Residue replacements in a nanobody designed against a Domibacillus DUF1797 protein

The target is a DUF1797 domain-containing protein from Domibacillus, possibly a single domain of it: MSFDHIKEMLETLCYYKDVDIIHTFNKDEEPLLKVSCVKNTKTLQLAFIQNQTIEYYEDVEEAAFIIGEIIDQ

The starting nanobody, numbered sequentially along the chain, is: QVQLQESGGGLVQSGGSLRLSCAASRNISAIFVVGWYRQAPGNQRELVASISSKDRTYYVDSVKGRFTISRDIAENTVYLQMNSLNPEDTAVYYCKGLELEGGGLYAYWGKGTQVTVSS

Structure prediction before any mutation:
Amino acid sequence: MSFDHIKEMLETLCYYKDVDIIHTFNKDEEPLLKVSCVKNTKTLQLAFIQNQTIEYYEDVEEAAFIIGEIIDQ
Amino acid sequence: QVQLQESGGGLVQSGGSLRLSCAASRNISAIFVVGWYRQAPGNQRELVASISSKDRTYYVDSVKGRFTISRDIAENTVYLQMNSLNPEDTAVYYCKGLELEGGGLYAYWGKGTQVTVSS
Repeated sequence: MSFDHIKEMLETLCYYKDVDIIHTFNKDEEPLLKVSCVKNTKTLQLAFIQNQTIEYYEDVEEAAFIIGEIIDQ
Repeated sequence: QVQLQESGGGLVQSGGSLRLSCAASRNISAIFVVGWYRQAPGNQRELVASISSKDRTYYVDSVKGRFTISRDIAENTVYLQMNSLNPEDTAVYYCKGLELEGGGLYAYWGKGTQVTVSS
């Protein structure tokens, strides 16, 4: 999945305020992390499935780069 | 825990160049992503460039073609080569390392180095 595709997907998460959208990113068909938008913000929440930790990113492009690298591990 | 130390900042004239260094206390080949950030007075800290453990790079639009991020595994250092500097590049520059451990991300910040670009 390309950087541009990830970026577009992330932008969609914060665009629709009336719907709780969660996107799951996989590696080798195994779930790695769930991404959502913090309500009424532009902040992205990355919830890591295996250890249940949460990281926050305010910059969509930074988040897209990080997610792309995680998936390609 | 990774320790990061920036160096190479200073005063430079518009159009000039500087190279920043980010020295790591651990082998940088194991650091998942290293990024350079900058913060001008009165602004939020912003991403400038990132490099992954696979040498993939990302640059924000304002620095594309002028800045180059790189790493030297033997010197355990990440560099930011900054060319064609202008006064808007004036800021404290921070190095940030990310480690991916146990299925989560852990961030480490350096203390910063001042870059001042005069007219």

All structures and effects below come from comparing computed models, and none has been measured.

The first variant combines Gly102→Ser and Tyr106→Phe in the binder's CDR3. Gly102 makes a backbone hydrogen bond to the target's Asn51, which Tyr106 only grazes. The sequence containing both replacements is predicted to bind about as tightly as the starting design. Ser102 just brushes the target's Gln50 and Asn51, and Phe106 has no lasting contact. The backbone bond seems dispensable, and the starting design remains the parent sequence.

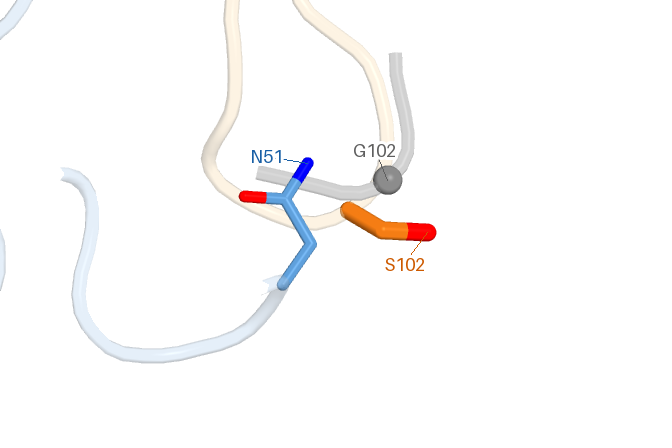
Gly102→Ser beside the target's Asn51, with the old side chain gray, the new one orange and target residues blue. Each close-up shows one of several predicted models, with close polar atoms joined by dashes; the text counts only contacts that most of the models share.

Ser52→Thr changes a CDR2 residue that rests against the target's Glu69 and hydrogen-bonds to it. The way I see the prediction, this is a large loss for binding. Thr52 touches the target's Phe65 and Glu69, but the hydrogen bond is gone. The binder's Val33 also loses contact with that phenylalanine, and its Lys54 loses a salt bridge to the target's Asp72. Threonine keeps the hydroxyl, so its extra methyl probably crowds the site and misaligns its neighbors. Ser52 stays.

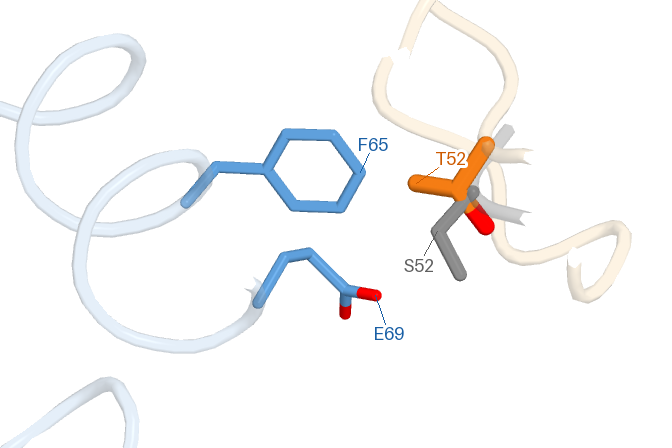
Ser52→Thr with the target's Phe65 and Glu69.

Gly102→Lys returns to the glycine whose backbone bonds to the target's Asn51. If this replacement goes ahead, the parent sequence is expected to be roughly matched as a binder. Lys102 only skims the target's Gln50 and Asn51, while the binder's Leu100 picks up contact with the target's Gln73. The added charge finds no partner, which may be why it brings nothing, and glycine is kept.

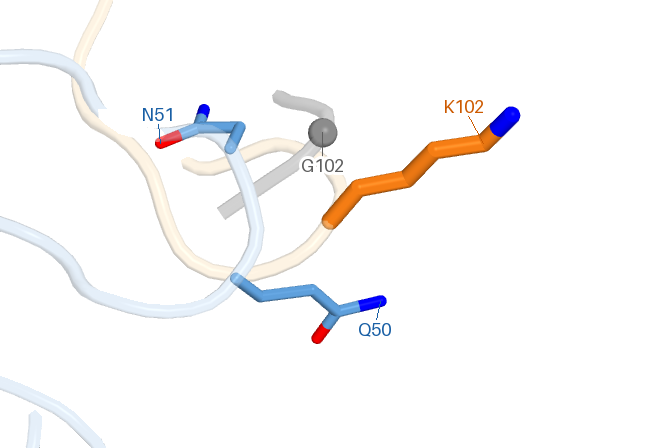
Gly102→Lys near the target's Gln50 and Asn51.

Next is Lys96→Tyr, at a CDR3 residue that forms a salt bridge with the target's Glu62. This binder is predicted to bind more weakly than the parent sequence. Tyr96 makes no persistent target contact, and a new hydrogen bond from the binder's Tyr58 to the target's Asp59 does not compensate. A bulky neutral ring is probably a poor substitute for a flexible positive side chain near this acidic helix, so Lys96 stays.

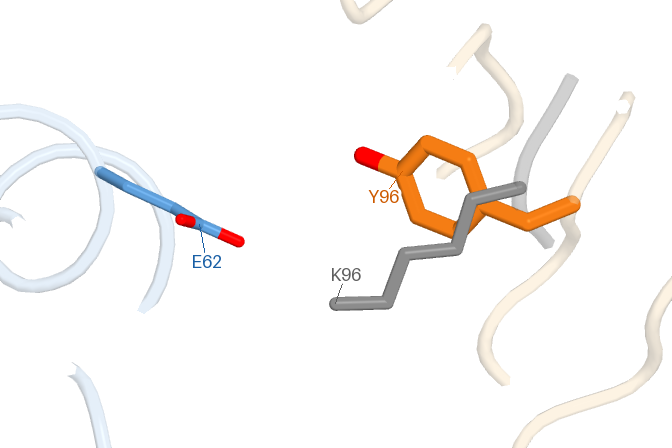
Lys96→Tyr with the target's Glu62.

Ser53→Asn alters a CDR2 residue in glancing contact with the target's Gln73. The modelled interaction gains strength over the parent sequence. Asn53 lightly touches the target's Glu69 as well as Gln73. A short amide may suit this polar end of the helix, but such faint contacts do not really explain the gain. Asn53 is carried forward.

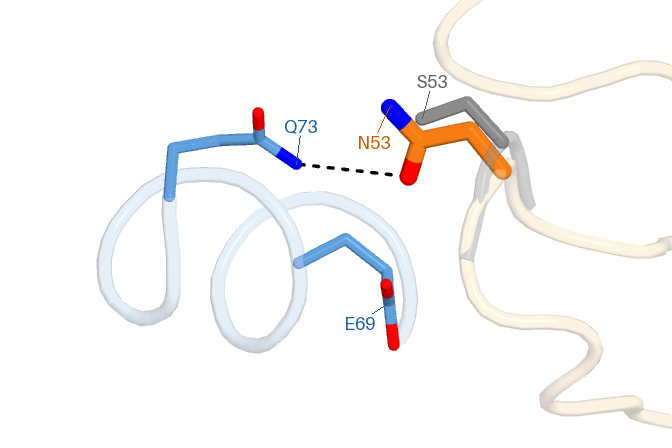
Ser53→Asn beside the target's Glu69 and Gln73.

Gly104→Thr adds a side chain where CDR3 passes lightly over the target's Phe48, Asn51 and Thr53. Binding-wise, the variant is predicted to be impaired. Thr104 lies against the target's Asn51 and hydrogen-bonds to it, but the binder's Leu105 loses contact with the target's Ile70. I suspect the branched residue reshapes the loop, trading useful hydrophobic packing for a polar bond worth less. Gly104 is retained.

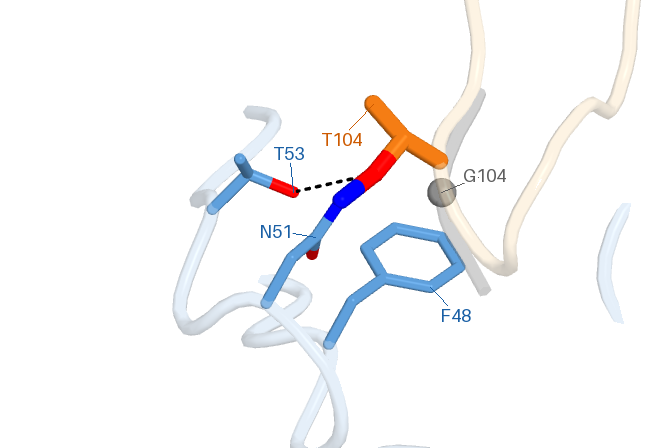
Gly104→Thr with the target's Phe48, Asn51 and Thr53.

Another variant pairs Lys96→Tyr with Gly104→Val. In the current parent sequence, Lys96 has no stable target contact, and Gly104 still skims the target's Phe48, Asn51 and Thr53. The sequence containing this pair is predicted to bind much more loosely. Tyr96 grazes the target's Tyr57 and Glu62, while Val104 sits against its Asn51 and Thr53. The blame cannot be divided, though the result fits a dislike of branching at 104 and suggests that the trouble with Tyr96 goes beyond a missing salt bridge. Neither is kept.

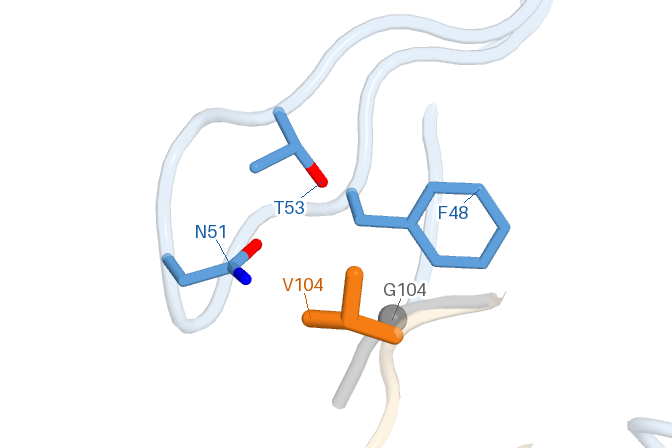
Gly104→Val with the target's Phe48, Asn51 and Thr53.

Phe32→Met changes the CDR1 residue lying across the target's Glu69, Ile70 and Gln73. As I read the model, this is a gain for binding. Met32 keeps those contacts, while the binder's Val33 now reaches the target's Glu69 and its Leu100 reaches the target's Gln73. Methionine is hydrophobic but slimmer and more flexible than a ring, which plausibly lets the neighboring residues settle against the helix. Met32 joins Asn53 in the parent sequence.

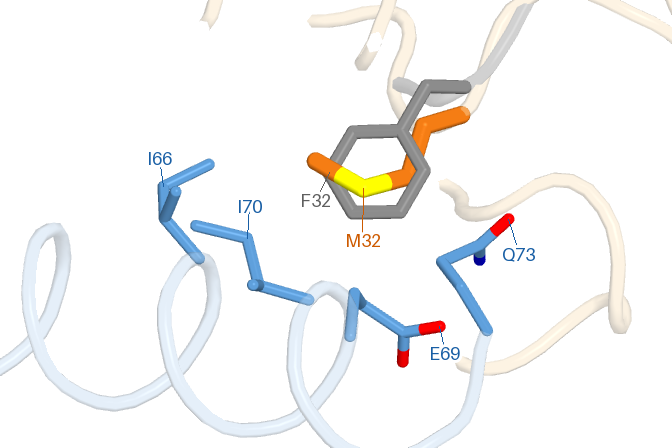
Phe32→Met with the target's Ile66, Glu69, Ile70 and Gln73.

Glu101→Ala removes a CDR3 charge that has only marginal contact with the target's Asn51. With this replacement, the parent sequence is expected to be about equalled. Ala101 does not engage the target, so the glutamate was probably contributing little either way. The parent keeps Glu101.

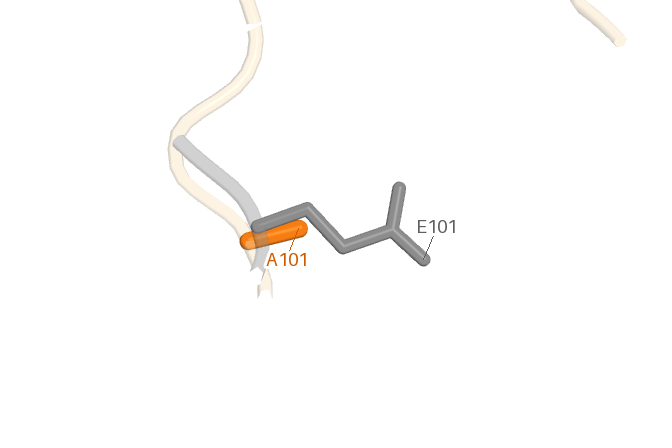
Glu101→Ala, with no target residue close enough to be drawn.

Asn53→Tyr puts a ring where asparagine brushes the target's Glu69 and Gln73. This binder is computed to bind more weakly than the parent sequence. Tyr53 leans on the target's Gln73 and hydrogen-bonds to the backbone of its Asp72, while the binder's Lys54 loses its own bond to that backbone. The tyrosine seems to displace an existing interaction, and its bulk may unsettle CDR2. Asn53 stays.

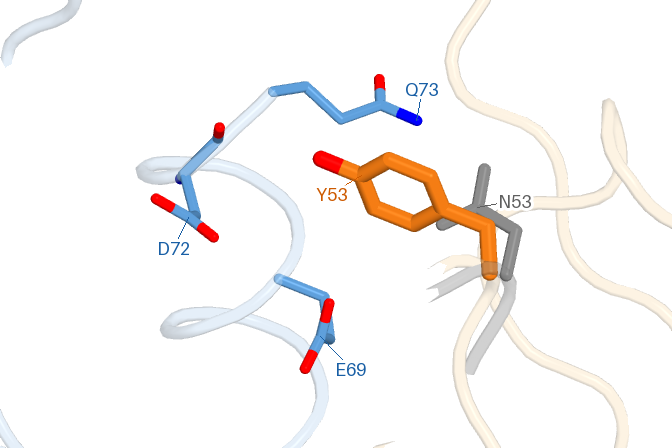
Asn53→Tyr with the target's Glu69, Asp72 and Gln73.

Asn53→Gln and Gly102→Tyr come together in the next variant. Asn53 lightly touches the target's Glu69 and Gln73, and Gly102 now only grazes its Asn51. The predicted interaction keeps about the strength of the parent sequence. Gln53 hydrogen-bonds to the target's Gln73, and Tyr102 remains at the fringe of its Asn51. A longer amide at 53 appears tolerable, although opposing effects could be cancelling. Neither replacement is carried forward.

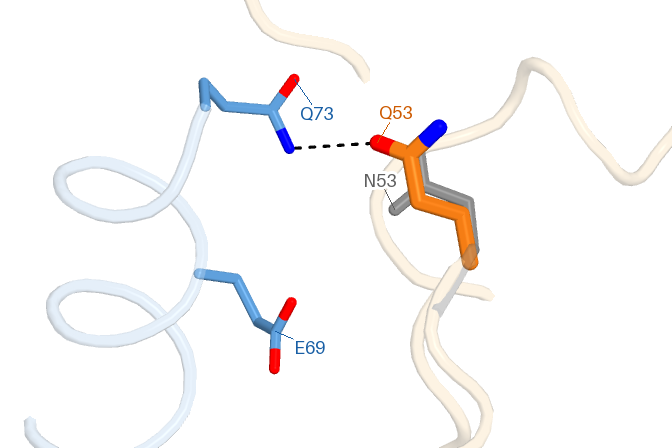
Asn53→Gln beside the target's Glu69 and Gln73.

Thr57→Asn changes a CDR2 residue at the very edge of the target's Phe65. In predicted binding, the variant is essentially unchanged. Asn57 makes the same faint contact, so this position probably has too little hold on the target for a polar swap to matter. Thr57 remains.

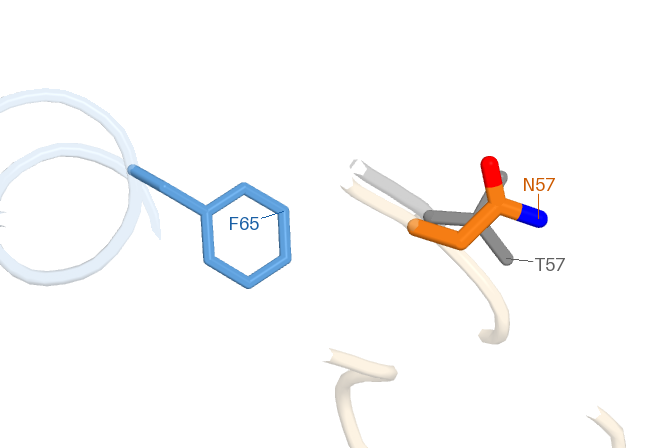
Thr57→Asn near the target's Phe65.

Leu98→Ile moves the branch point of a CDR3 side chain that rests on the target's Ile66. The sequence containing it is predicted to bind with much the same tightness. Ile98 covers the same residue, suggesting that this spot accepts either shape of aliphatic side chain. Leu98 is left in place.

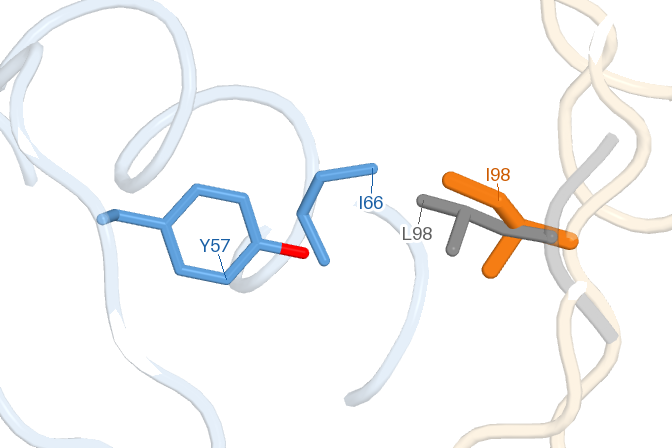
Leu98→Ile with the target's Tyr57 and Ile66.

Tyr58→Leu in CDR2 is paired with Ala107→Ser in CDR3. Tyr58 lies against the target's Phe3, Glu61 and Phe65 and hydrogen-bonds to that glutamate, whereas Ala107 has no regular target contact. To my eye, the prediction makes this pair a gain for binding. Leu58 keeps the packing without the hydrogen bond, and Ser107 stays off the target. A compact hydrophobic group may fit well by the two phenylalanines, but neither replacement is tested alone, so the credit belongs to the pair. Both enter the parent sequence.

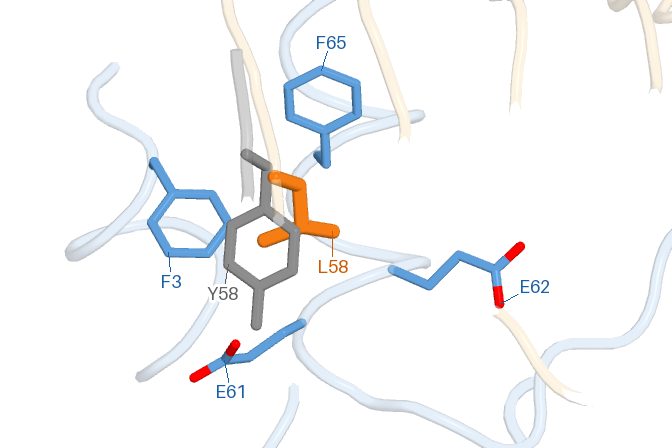
Tyr58→Leu with the target's Phe3, Glu61, Glu62 and Phe65.

Ala30→Ser adds a hydroxyl to a CDR1 residue with no consistent target contact. If it goes ahead, the parent sequence is expected to be matched. Ser30 is no more involved than alanine, presumably because the position lies outside the interface. Ala30 stays.

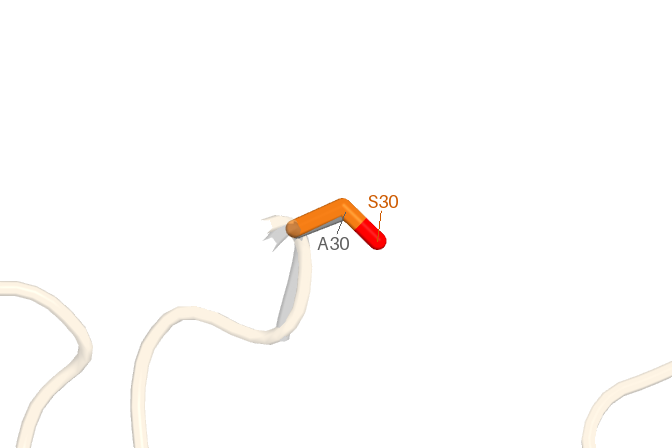
Ala30→Ser, with no target residue near enough to be drawn.

Tyr59→Ile replaces a CDR2 residue that just reaches the target's Glu61. This binder is modelled to bind about as strongly as the parent sequence. Ile59 loses that touch, and the binder's Asp61 comes close to the target's Glu61. Like charges normally repel, but any penalty here seems too small to show. Tyr59 is kept.

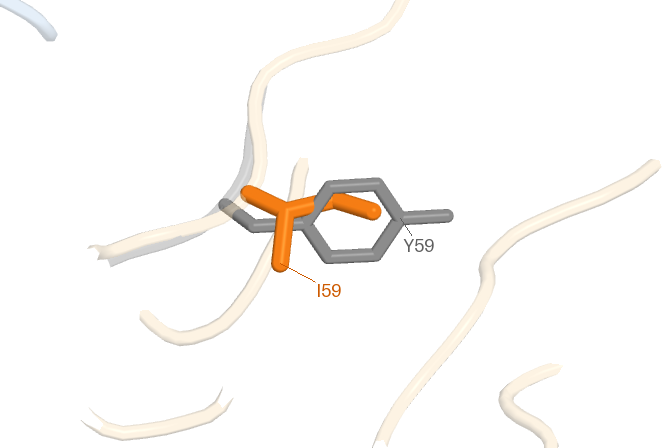
Tyr59→Ile, with no target residue within drawing range.

Tyr106→Phe now appears alone, at a CDR3 position that by this point has no sustained target contact. The computed interaction holds about level with the parent sequence. Phe106 also stays clear of the target, so the hydroxyl appears to have no role in binding. The parent retains Tyr106.

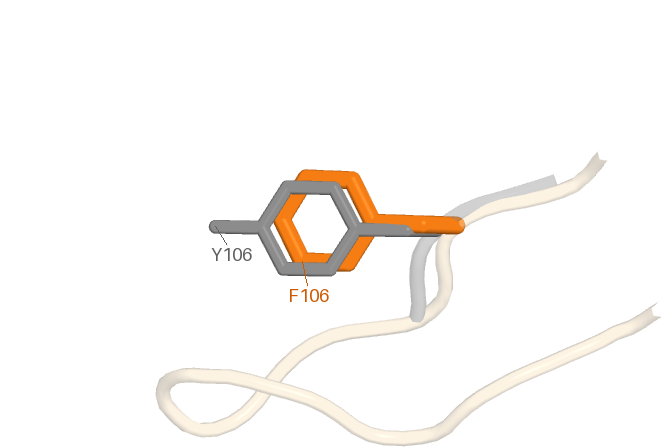
Tyr106→Phe, with no target residue close enough to appear.

Leu58→His changes the CDR2 leucine lying against the target's Phe3, Glu61 and Phe65. Binding-wise, the variant is predicted to be about unchanged. His58 keeps the target's Glu61 and Phe65 but lets go of its Phe3. That contact therefore looks optional, and the position evidently does not need a purely hydrophobic residue. Leu58 stays.

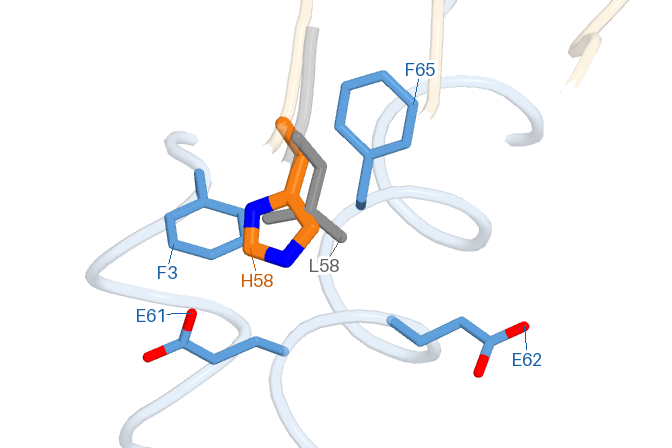
Leu58→His with the target's Phe3, Glu61, Glu62 and Phe65.

The best design overall carries Phe32→Met, Ser53→Asn, Tyr58→Leu and Ala107→Ser. It has a confidently modelled interface and is predicted to bind far better than the starting nanobody.

Its sequence is: QVQLQESGGGLVQSGGSLRLSCAASRNISAIMVVGWYRQAPGNQRELVASISNKDRTLYVDSVKGRFTISRDIAENTVYLQMNSLNPEDTAVYYCKGLELEGGGLYSYWGKGTQVTVSS

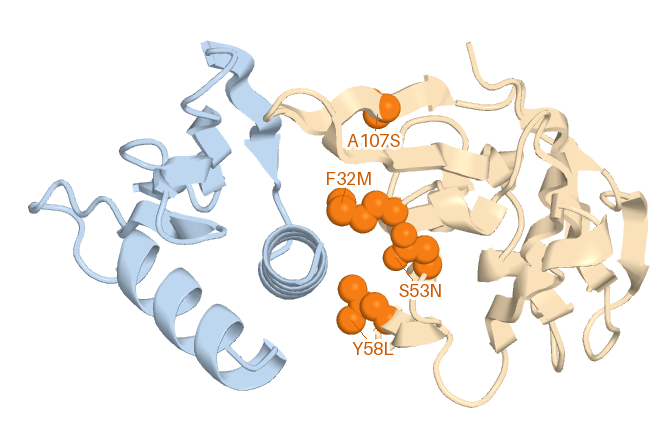
The whole final complex, with the target pale blue, the binder pale orange and side chains that differ from the start as orange spheres.

The predictions favor a binder that covers the target's helix from Glu61 to Asp72, along with Gln73 just beyond it. For the hydrophobic part, they favor flexible methionine at binder position 32 and leucine or isoleucine at 98, over the target's Ile70 and Ile66 respectively. Leucine or histidine serves at 58, against the target's Phe65. The binder's Val33, Leu47, Ser50, Leu100 and Leu105 complete the packing, with Leu105 reaching the target's Phe48 and Glu55, though none of these is varied.

For the polar part, the models favor small Ser52 bonding to the target's Glu69, and an amide, best supported for asparagine, at binder position 53. The untested Tyr37, Lys54 and Arg56 of the binder supply a hydrogen bond to the target's Glu62, another to its Asp72 backbone, and salt bridges to its Glu69 and Asp72, respectively. Binder positions 30, 57, 59, 101, 102 and 106 look indifferent to the replacements tried.

The predictions argue against branching at binder positions 52 and 104, where serine and glycine are preferred, and against tyrosine at 53 or 96. On this target, a new hydrogen bond appears to count for less than preserving the fit of the residues around it.